# Fitting a minibinder to an SCP2 domain

A lone phenylalanine, set in a strand among leucines and isoleucines, marks the binding site on this target, an SCP2 domain-containing protein from an Acidimicrobiaceae bacterium.

Target sequence: MTPIGCATVVEPLTEEWVDALAAAVKDVTVPEGMGLVVEYRVDDGFSWHLVIGGGAVSVVAGTAESPEVAFCADRNTALALAGGTLDPLRAIIDGDLTIHGDPRALVTAKGLLEDIDKLFATVRPTSGAKDGPI

Starting minibinder, 72 residues: NLNDKESKRLMKRSEKLFYELLDLHEENPKKTKRKIKIIAEMKKIIKELYRRGAFKPDRKMLYAMAILEQQQ

Here is the predicted structure of the unmutated complex.
Amino acid sequence: MTPIGCATVVEPLTEEWVDALAAAVKDVTVPEGMGLVVEYRVDDGFSWHLVIGGGAVSVVAGTAESPEVAFCADRNTALALAGGTLDPLRAIIDGDLTIHGDPRALVTAKGLLEDIDKLFATVRPTSGAKDGPI
Amino acid sequence: NLNDKESKRLMKRSEKLFYELLDLHEENPKKTKRKIKIIAEMKKIIKELYRRGAFKPDRKMLYAMAILEQQQ
């Protein structure tokens, strides 16, 4: 039997972590006409993407063929964002998180991305697995 | 304070700047000094609202501004 912590700890920025994100959004439904592909890129080559379409949301490791929007950060920034210790709006203002693509794409999907962000936050380790928030 | 008069003024100013930025971009998608100046002023305002604790994030404006900044 592995330690209890092994079963509940998913290292950020891994394929296992991407699978956990996918599980967090598996039951989200979206309007049938909504389509959006959002890619997340780390400067060391790690990436994953969010696919909204066909009435559903999925999360896939790797690059997307034609993302409407791409978020880019170095690995330290991406780890801090994934761990919840860095406010993404602060990172954008300070230039540590950059966004590329169609400036209107995220405006039309407002509300959905906020809901997905809340579900992604549930992937973070709980305080029971650590001595403080991360 | 969150609803003080100056914070409300700054939020209105940032919104006015954002719509001006969108209009300029639609007219001319290329880099211009005016777009760069608007983005810089918007970032100053947003940082000040954060410092005051008054900023209620409008993600659509911030994300669109950030995309436009990368295109300059």

All structures and binding changes here are computed, and none is confirmed by measurement.

At the start, the binder's Tyr63 lies against that phenylalanine, Phe71. The binder's third helix supplies most of the contacts, helped by its second helix and the loop between them. Each mutant is made from the best design so far and compared with it.

## Mutant 1

Problem: How would you characterise the predicted impact of K43L+I67K on the bound state?

Solution: The modelled bound state is destabilised. In the starting binder, Lys43 of helix 2 hydrogen-bonds to the backbone of target Ile93, while Ile67 of helix 3 rests against target Ile99 and Gly101 through Pro103. The mutant cannot be placed reliably. Burying a charge at position 67 is plausibly costly, but either substitution could be responsible.

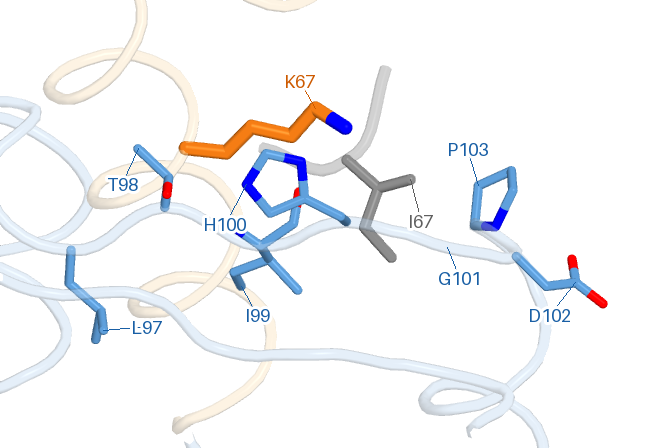
I67K is laid onto the earlier pose, with the old side chain gray, the new one orange and target residues Leu97 through Pro103 blue. Only one of the repeated predictions is pictured each time, with dashes for its possible hydrogen bonds; some don't hold up in repeat predictions, and the text doesn't count them.

## Mutant 2

Problem: Does K43M+P57Y give better predicted affinity than the best design so far has?

Solution: No, predicted affinity is poorer. Methionine cannot make the side-chain hydrogen bond from binder Lys43 to target Ile93, and tyrosine replaces a rigid loop proline that touches target Leu89. No dependable binding mode emerges, and the two effects cannot be separated.

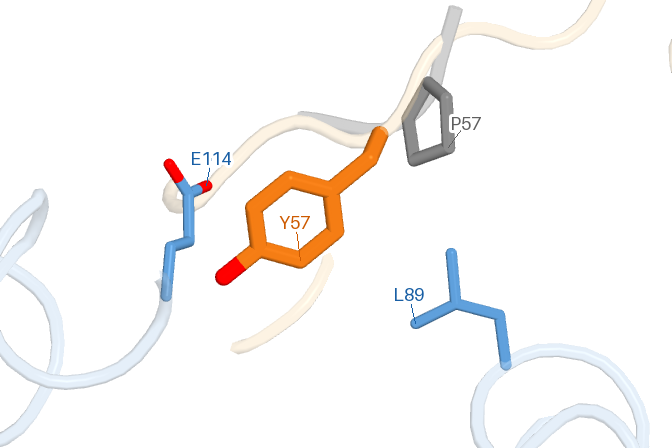
P57Y is overlaid on the earlier pose beside target Leu89 and Glu114.

## Mutant 3

Problem: Is the I67L mutant expected to bind the target worse?

Solution: Yes, worse in the prediction, and its placement becomes uncertain. Leucine is about as large and hydrophobic as isoleucine but branches farther from the backbone. The target surface from Ile99 to Pro103 therefore seems sensitive to side-chain shape.

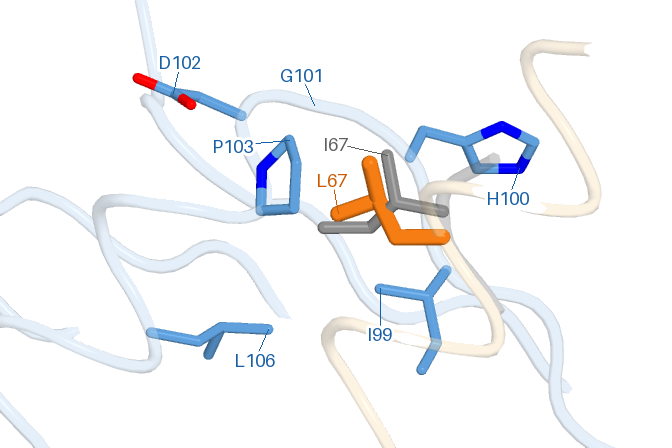
I67L is shown with target Ile99 through Pro103 and Leu106.

## Mutant 4

Problem: Would you keep the K43W+R59Y mutant or drop it?

Solution: Drop it; predicted binding suffers, and the starting design stays. Binder Arg59, in helix 3, touches target Leu89 and Glu114 and forms a salt bridge with Asp117. Tyrosine removes that charge, while tryptophan puts a bulky ring where binder Lys43 meets target Ile93. Either could hurt, and there is no trustworthy pose to tell them apart.

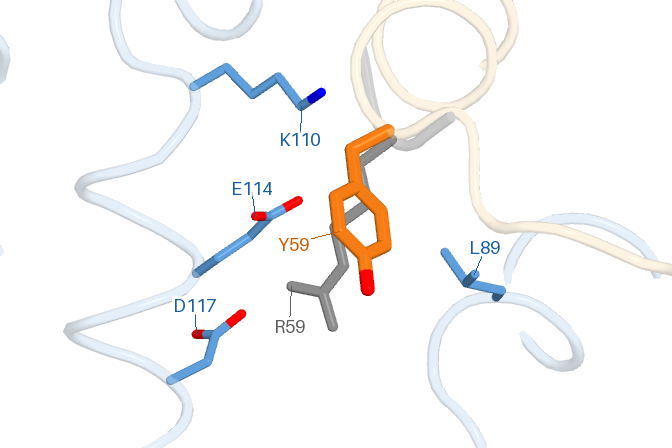
R59Y is superimposed on the earlier pose near target Leu89, Lys110, Glu114 and Asp117.

## Mutant 5

Problem: K60G+A64G: keep or toss, binding-wise?

Solution: Keep; computed binding improves, and both substitutions carry forward. In binder helix 3, Lys60 leans on target Val107 but sits near the like charge of target Lys110, while Ala64 only grazes target Pro103 and Val107. The glycines make little contact themselves. However, helix 1 now joins in, with binder Phe18 on target Val107 and binder Leu22 on target Pro103 and Arg104, although some packing elsewhere is lost. Less repulsion and more room may explain the pair's gain.

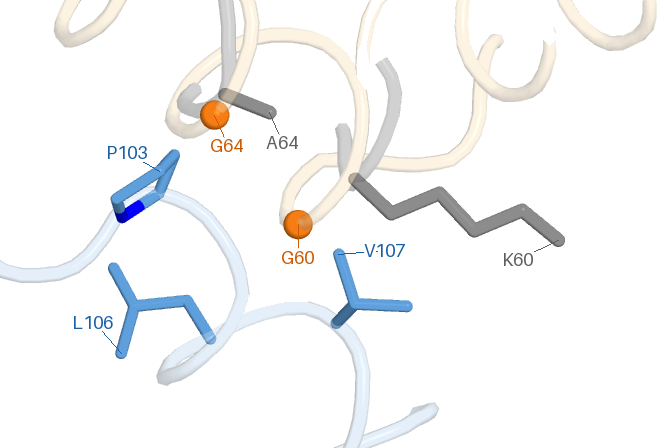
K60G+A64G is shown with target Pro103, Leu106 and Val107.

## Mutant 6

Problem: Is the binder predicted to bind better with R59K?

Solution: No, predicted binding is about the same, so arginine stays. Lysine gives up the contact with target Glu114 but still touches Leu89 and pairs with Asp117. Either long, positive side chain appears to serve here.

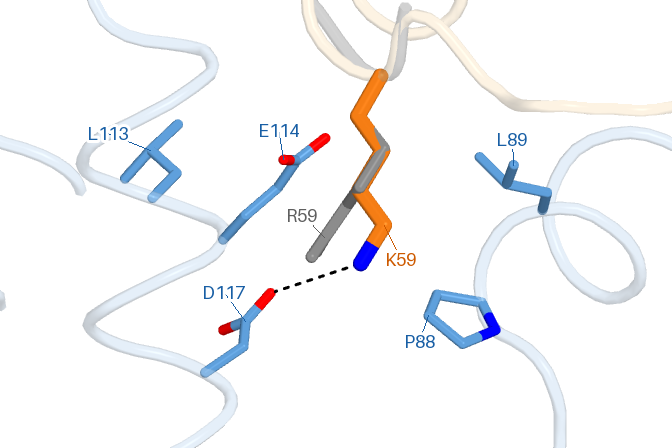
R59K appears among target Pro88, Leu89, Leu113, Glu114 and Asp117.

## Mutant 7

Problem: What does Y50D do to the modelled bound state?

Solution: Its predicted stability is essentially unaltered, and tyrosine is retained. Binder Tyr50, in helix 2, hydrogen-bonds to target Asp87 and the Arg90 backbone and lies against Leu89 and Arg90. Aspartate exchanges these contacts for a salt bridge with Arg90. Elsewhere, binder Asp23 pairs with target Arg104 and binder Lys47 leaves target Ile93. The gains and losses seem to cancel.

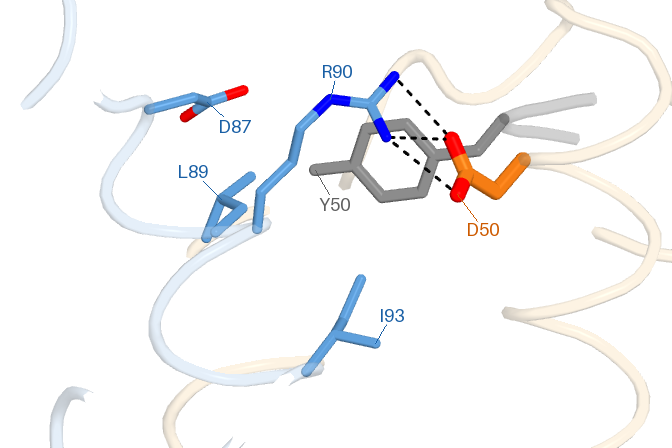
Y50D is drawn with target Asp87, Leu89, Arg90 and Ile93.

## Mutant 8

Problem: Does F18L raise computed affinity above that of the best design so far?

Solution: No, computed affinity falls. The ring of binder Phe18 reaches from helix 1 to target Val107, which the smaller leucine only brushes. A salt bridge gained between binder Asp23 and target Arg104 apparently fails to repay the lost hydrophobic contact.

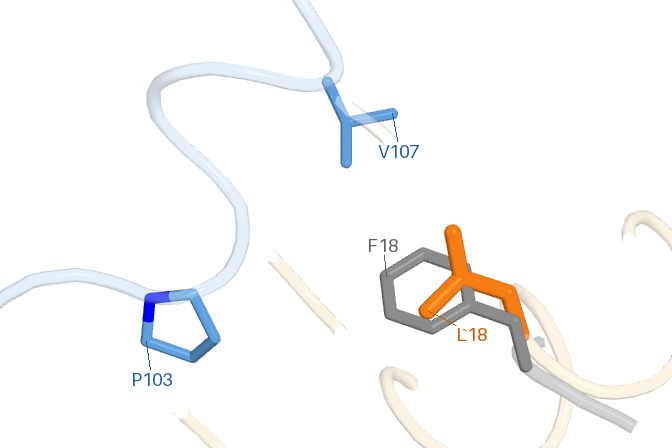
F18L is shown beside target Pro103 and Val107.

## Mutant 9

Problem: Is the I67V mutant going to bind worse in the model?

Solution: Yes, modelled binding is worse. Valine keeps isoleucine's branching and most of its contacts but, one carbon smaller, no longer meets target Asp102. Binder Tyr50, Arg59 and Tyr63 also come away from target Leu89, though binder Ala66 and Gln70 gain contacts. Together with I67L, this suggests that both the reach and the shape of isoleucine matter.

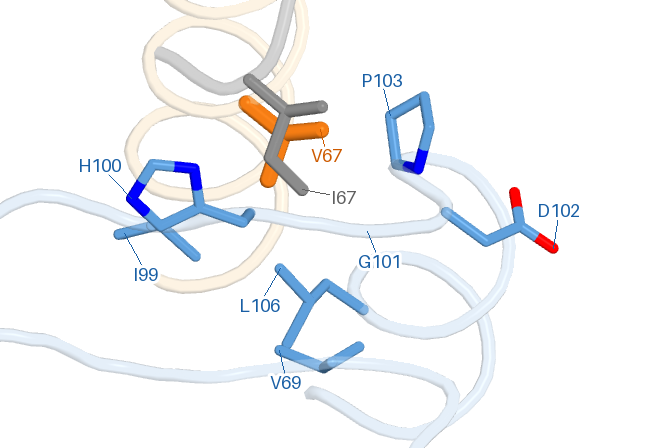
I67V appears with target Val69, Ile99 through Pro103, and Leu106.

## Mutant 10

Problem: Should the M61Q mutant be kept or dropped?

Solution: Keep it; predicted binding improves, making this the best design so far. At this helix 3 position, methionine and glutamine alike only skim target Val107. Binder Ala66 regains target Ile99, but binder Arg59 loses its salt bridge to target Asp117, and binder Tyr50 and Tyr63 lose target Leu89. These contacts do not explain the gain.

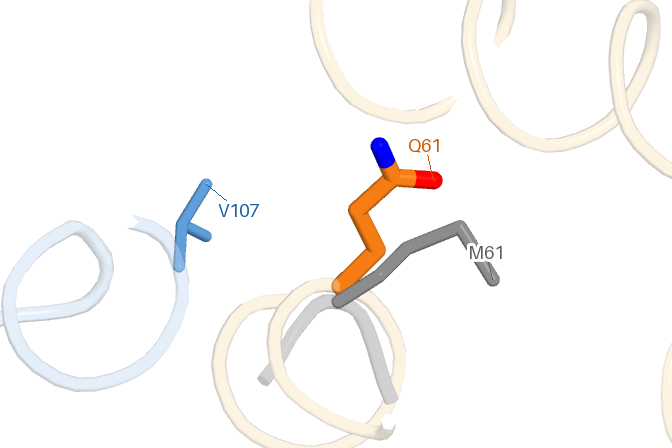
M61Q is shown near target Val107.

## Mutant 11

Problem: Y63K: keep or toss, going by predicted binding?

Solution: Toss; predicted binding worsens greatly. Binder Tyr63 nestles among target Phe71, Ile92, Ile99 and Leu106, and with lysine there the model finds no convincing complex. This hydrophobic cluster probably suits a broad ring and offers a buried charge little compensation for leaving water.

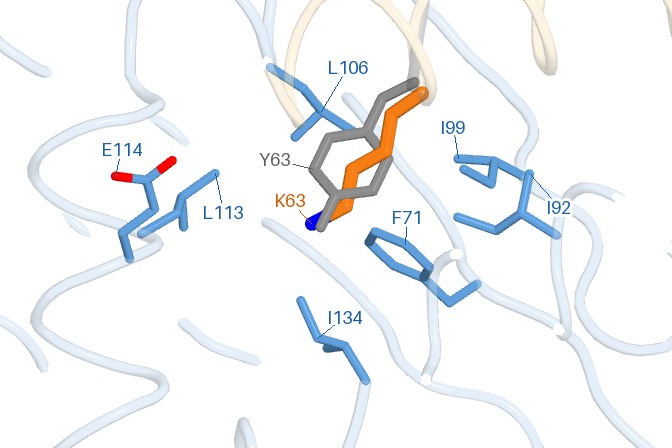
Y63K is drawn with target residues including Phe71, Ile92, Ile99 and Leu106.

## Mutant 12

Problem: Does the modelled binder hold the target better with L68F?

Solution: No, far worse by prediction. Binder Leu68, in helix 3, sits against target Pro103, and the phenylalanine mutant has no reliable placement. Both side chains are hydrophobic, so the likely trouble is fitting a larger, rigid ring into the space.

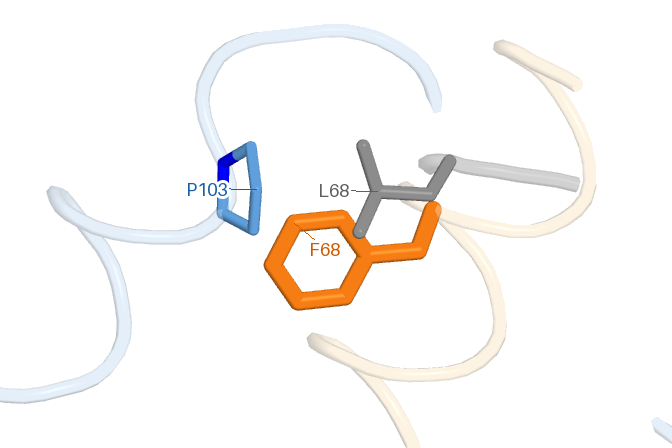
L68F is shown next to target Pro103.

## Mutant 13

Problem: How is L22K+Y50E expected to affect the bound state?

Solution: The computed bound state is strongly destabilised. Beforehand, binder Leu22 covers target Pro103 and Arg104, while binder Tyr50 hydrogen-bonds to target Asp87 and touches Ile134. The substitutions could put positive charge beside Arg104 and negative charge beside Asp87. Repulsion is plausible at either place, but the mutant's pose is too uncertain to check.

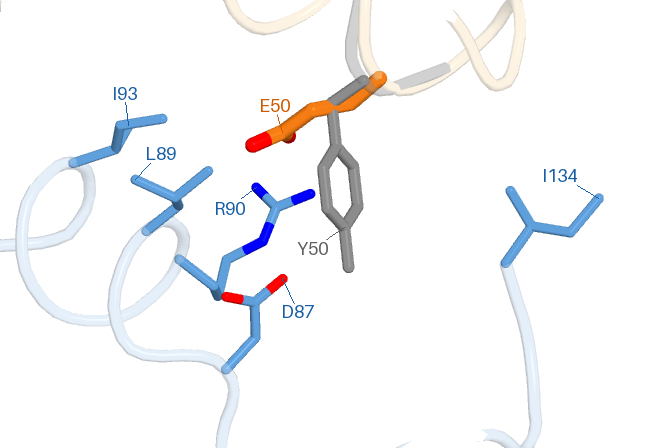
Y50E is laid onto the earlier pose with target Asp87, Leu89, Arg90, Ile93 and Ile134.

## Mutant 14

Problem: Does Y19E+L22K offer better predicted affinity than the best design so far?

Solution: No, predicted affinity is much poorer. Both positions lie in binder helix 1, where Tyr19 hardly reaches target Val107 and Leu22 contacts target Pro103 and Arg104. Again no credible pose results. Suspicion falls on L22K, which the previous mutant shares, but it is not tested alone.

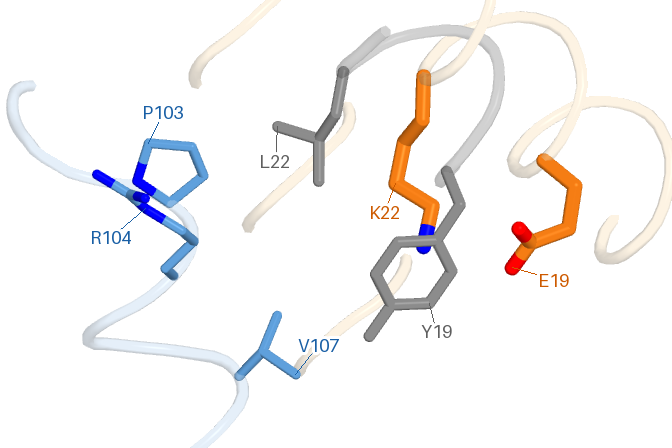
Y19E+L22K appears with target Pro103, Arg104 and Val107.

## Mutant 15

Problem: Is the L22I+Q71N mutant predicted to bind worse?

Solution: Yes, it is predicted to be worse. Binder Ile22 keeps target Arg104 but loses Pro103. Near the end of helix 3, binder Gln71 hydrogen-bonds to the backbone of target Gly101, which the shorter asparagine scarcely reaches. Either loss may outweigh the gains elsewhere, which include a hydrogen bond from binder Gln70 to the backbone of target Ile99.

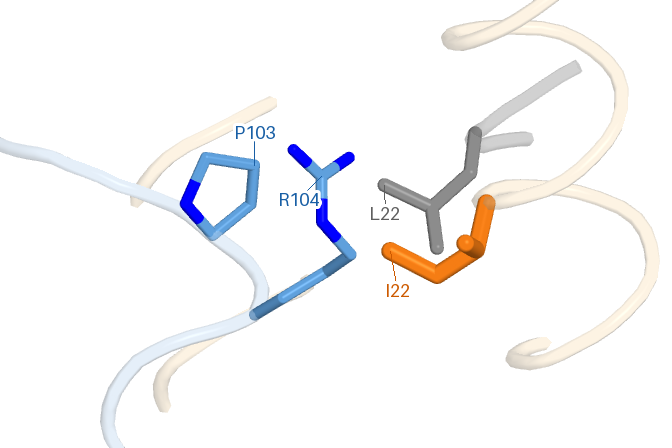
L22I is shown beside target Pro103 and Arg104.

## Mutant 16

Problem: Would you keep I46A or drop it?

Solution: Keep it; modelled binding improves, and alanine carries forward. In binder helix 2, Ile46 makes only marginal contact with target Ile93 by this stage, yet the smaller alanine settles against it. Binder Pro57 also meets target Leu89, and binder Asp58 and Arg59 form salt bridges with target Lys110 and Asp117, respectively. Removing bulk may let the helix and the adjoining loop seat better.

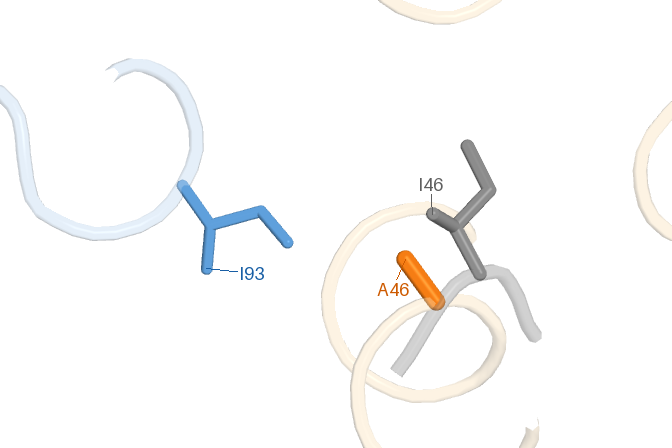
I46A is drawn with target Ile93.

## Mutant 17

Problem: E6K+S14F: keep or toss, as far as binding goes?

Solution: Keep; predicted binding improves, and both substitutions are adopted. Neither helix 1 position touches the target steadily, before or after. Elsewhere, binder Lys56 pairs with target Asp131, binder Arg59 hydrogen-bonds to the backbone of target Ile134, and binder Leu62 meets target Ile92, while binder Pro57 and Ala66 shed contacts. The effect is presumably indirect and cannot be assigned to either substitution.

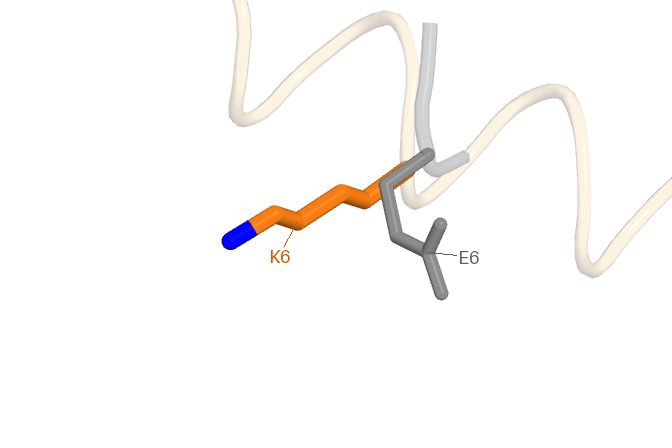
E6K is shown with no target residue near enough to draw.

## Mutant 18

Problem: Is the binder expected to bind better with K47R+A66V?

Solution: No, expected binding is worse. Arginine preserves the contact of binder Lys47 with target Ile93, and valine adds target Ile99 to the Ile92 contact made by binder Ala66. However, binder Tyr50 loses its hydrogen bond to target Asp87, and binder Gln70 leaves target His100. Extra bulk at either position may shift the fit.

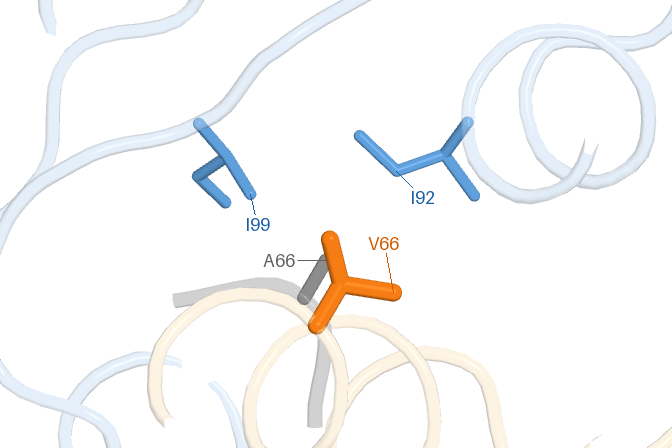
A66V is shown with target Ile92 and Ile99.

## What this target wants from a binder

The best design overall is mutant 17, which carries E6K+S14F+I46A+K60G+M61Q+A64G. It is predicted to bind far better than the start, and its interface is modelled with confidence.

Final sequence: NLNDKKSKRLMKRFEKLFYELLDLHEENPKKTKRKIKIIAEMKKIAKELYRRGAFKPDRGQLYGMAILEQQQ

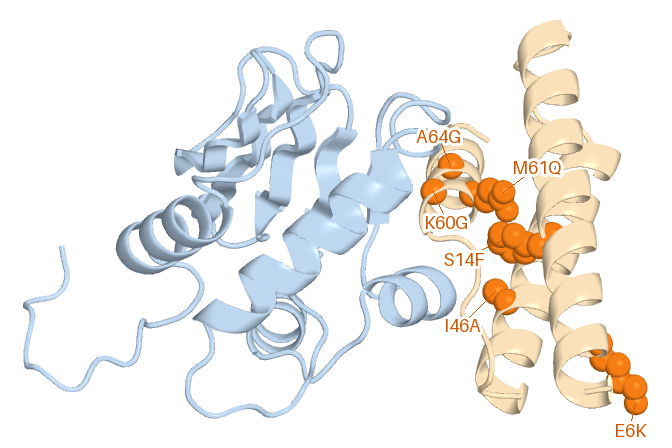
The final complex shows the target in pale blue and the binder in pale orange, with side chains that differ from the start as orange spheres.

The predictions favor a closely fitted hydrophobic core on binder helix 3. Tyr63 supplies a ring for the cluster around target Phe71, Leu62 covers target Leu89, Ile92 and Ile93, and Ile67 and Leu68 meet the surface around target Pro103. Helix 1 extends this face with an aromatic Phe18 on target Val107 and a nonpolar Leu22 on target Pro103 and Arg104.

Around the core, the favored design pairs binder Glu26 with target Arg104, binder Lys56 with target Asp87 and Asp131, binder Asp58 with target Lys110, and binder Arg59 with target Asp117. Binder Gln71 is long enough to hydrogen-bond to the backbone of target Gly101. This rim allows some latitude, since R59K and Y50D each leave predicted binding about level.

The predictions also favor small side chains at binder position 46 and, as a pair, at 60 and 64. M61Q and E6K+S14F help for less clear reasons. The changes to avoid are a lysine in place of the ring at 63, a reshaped or shortened side chain at 67, a smaller one at 18, a bulkier one at 68 and, probably, a positive charge at 22 beside target Arg104.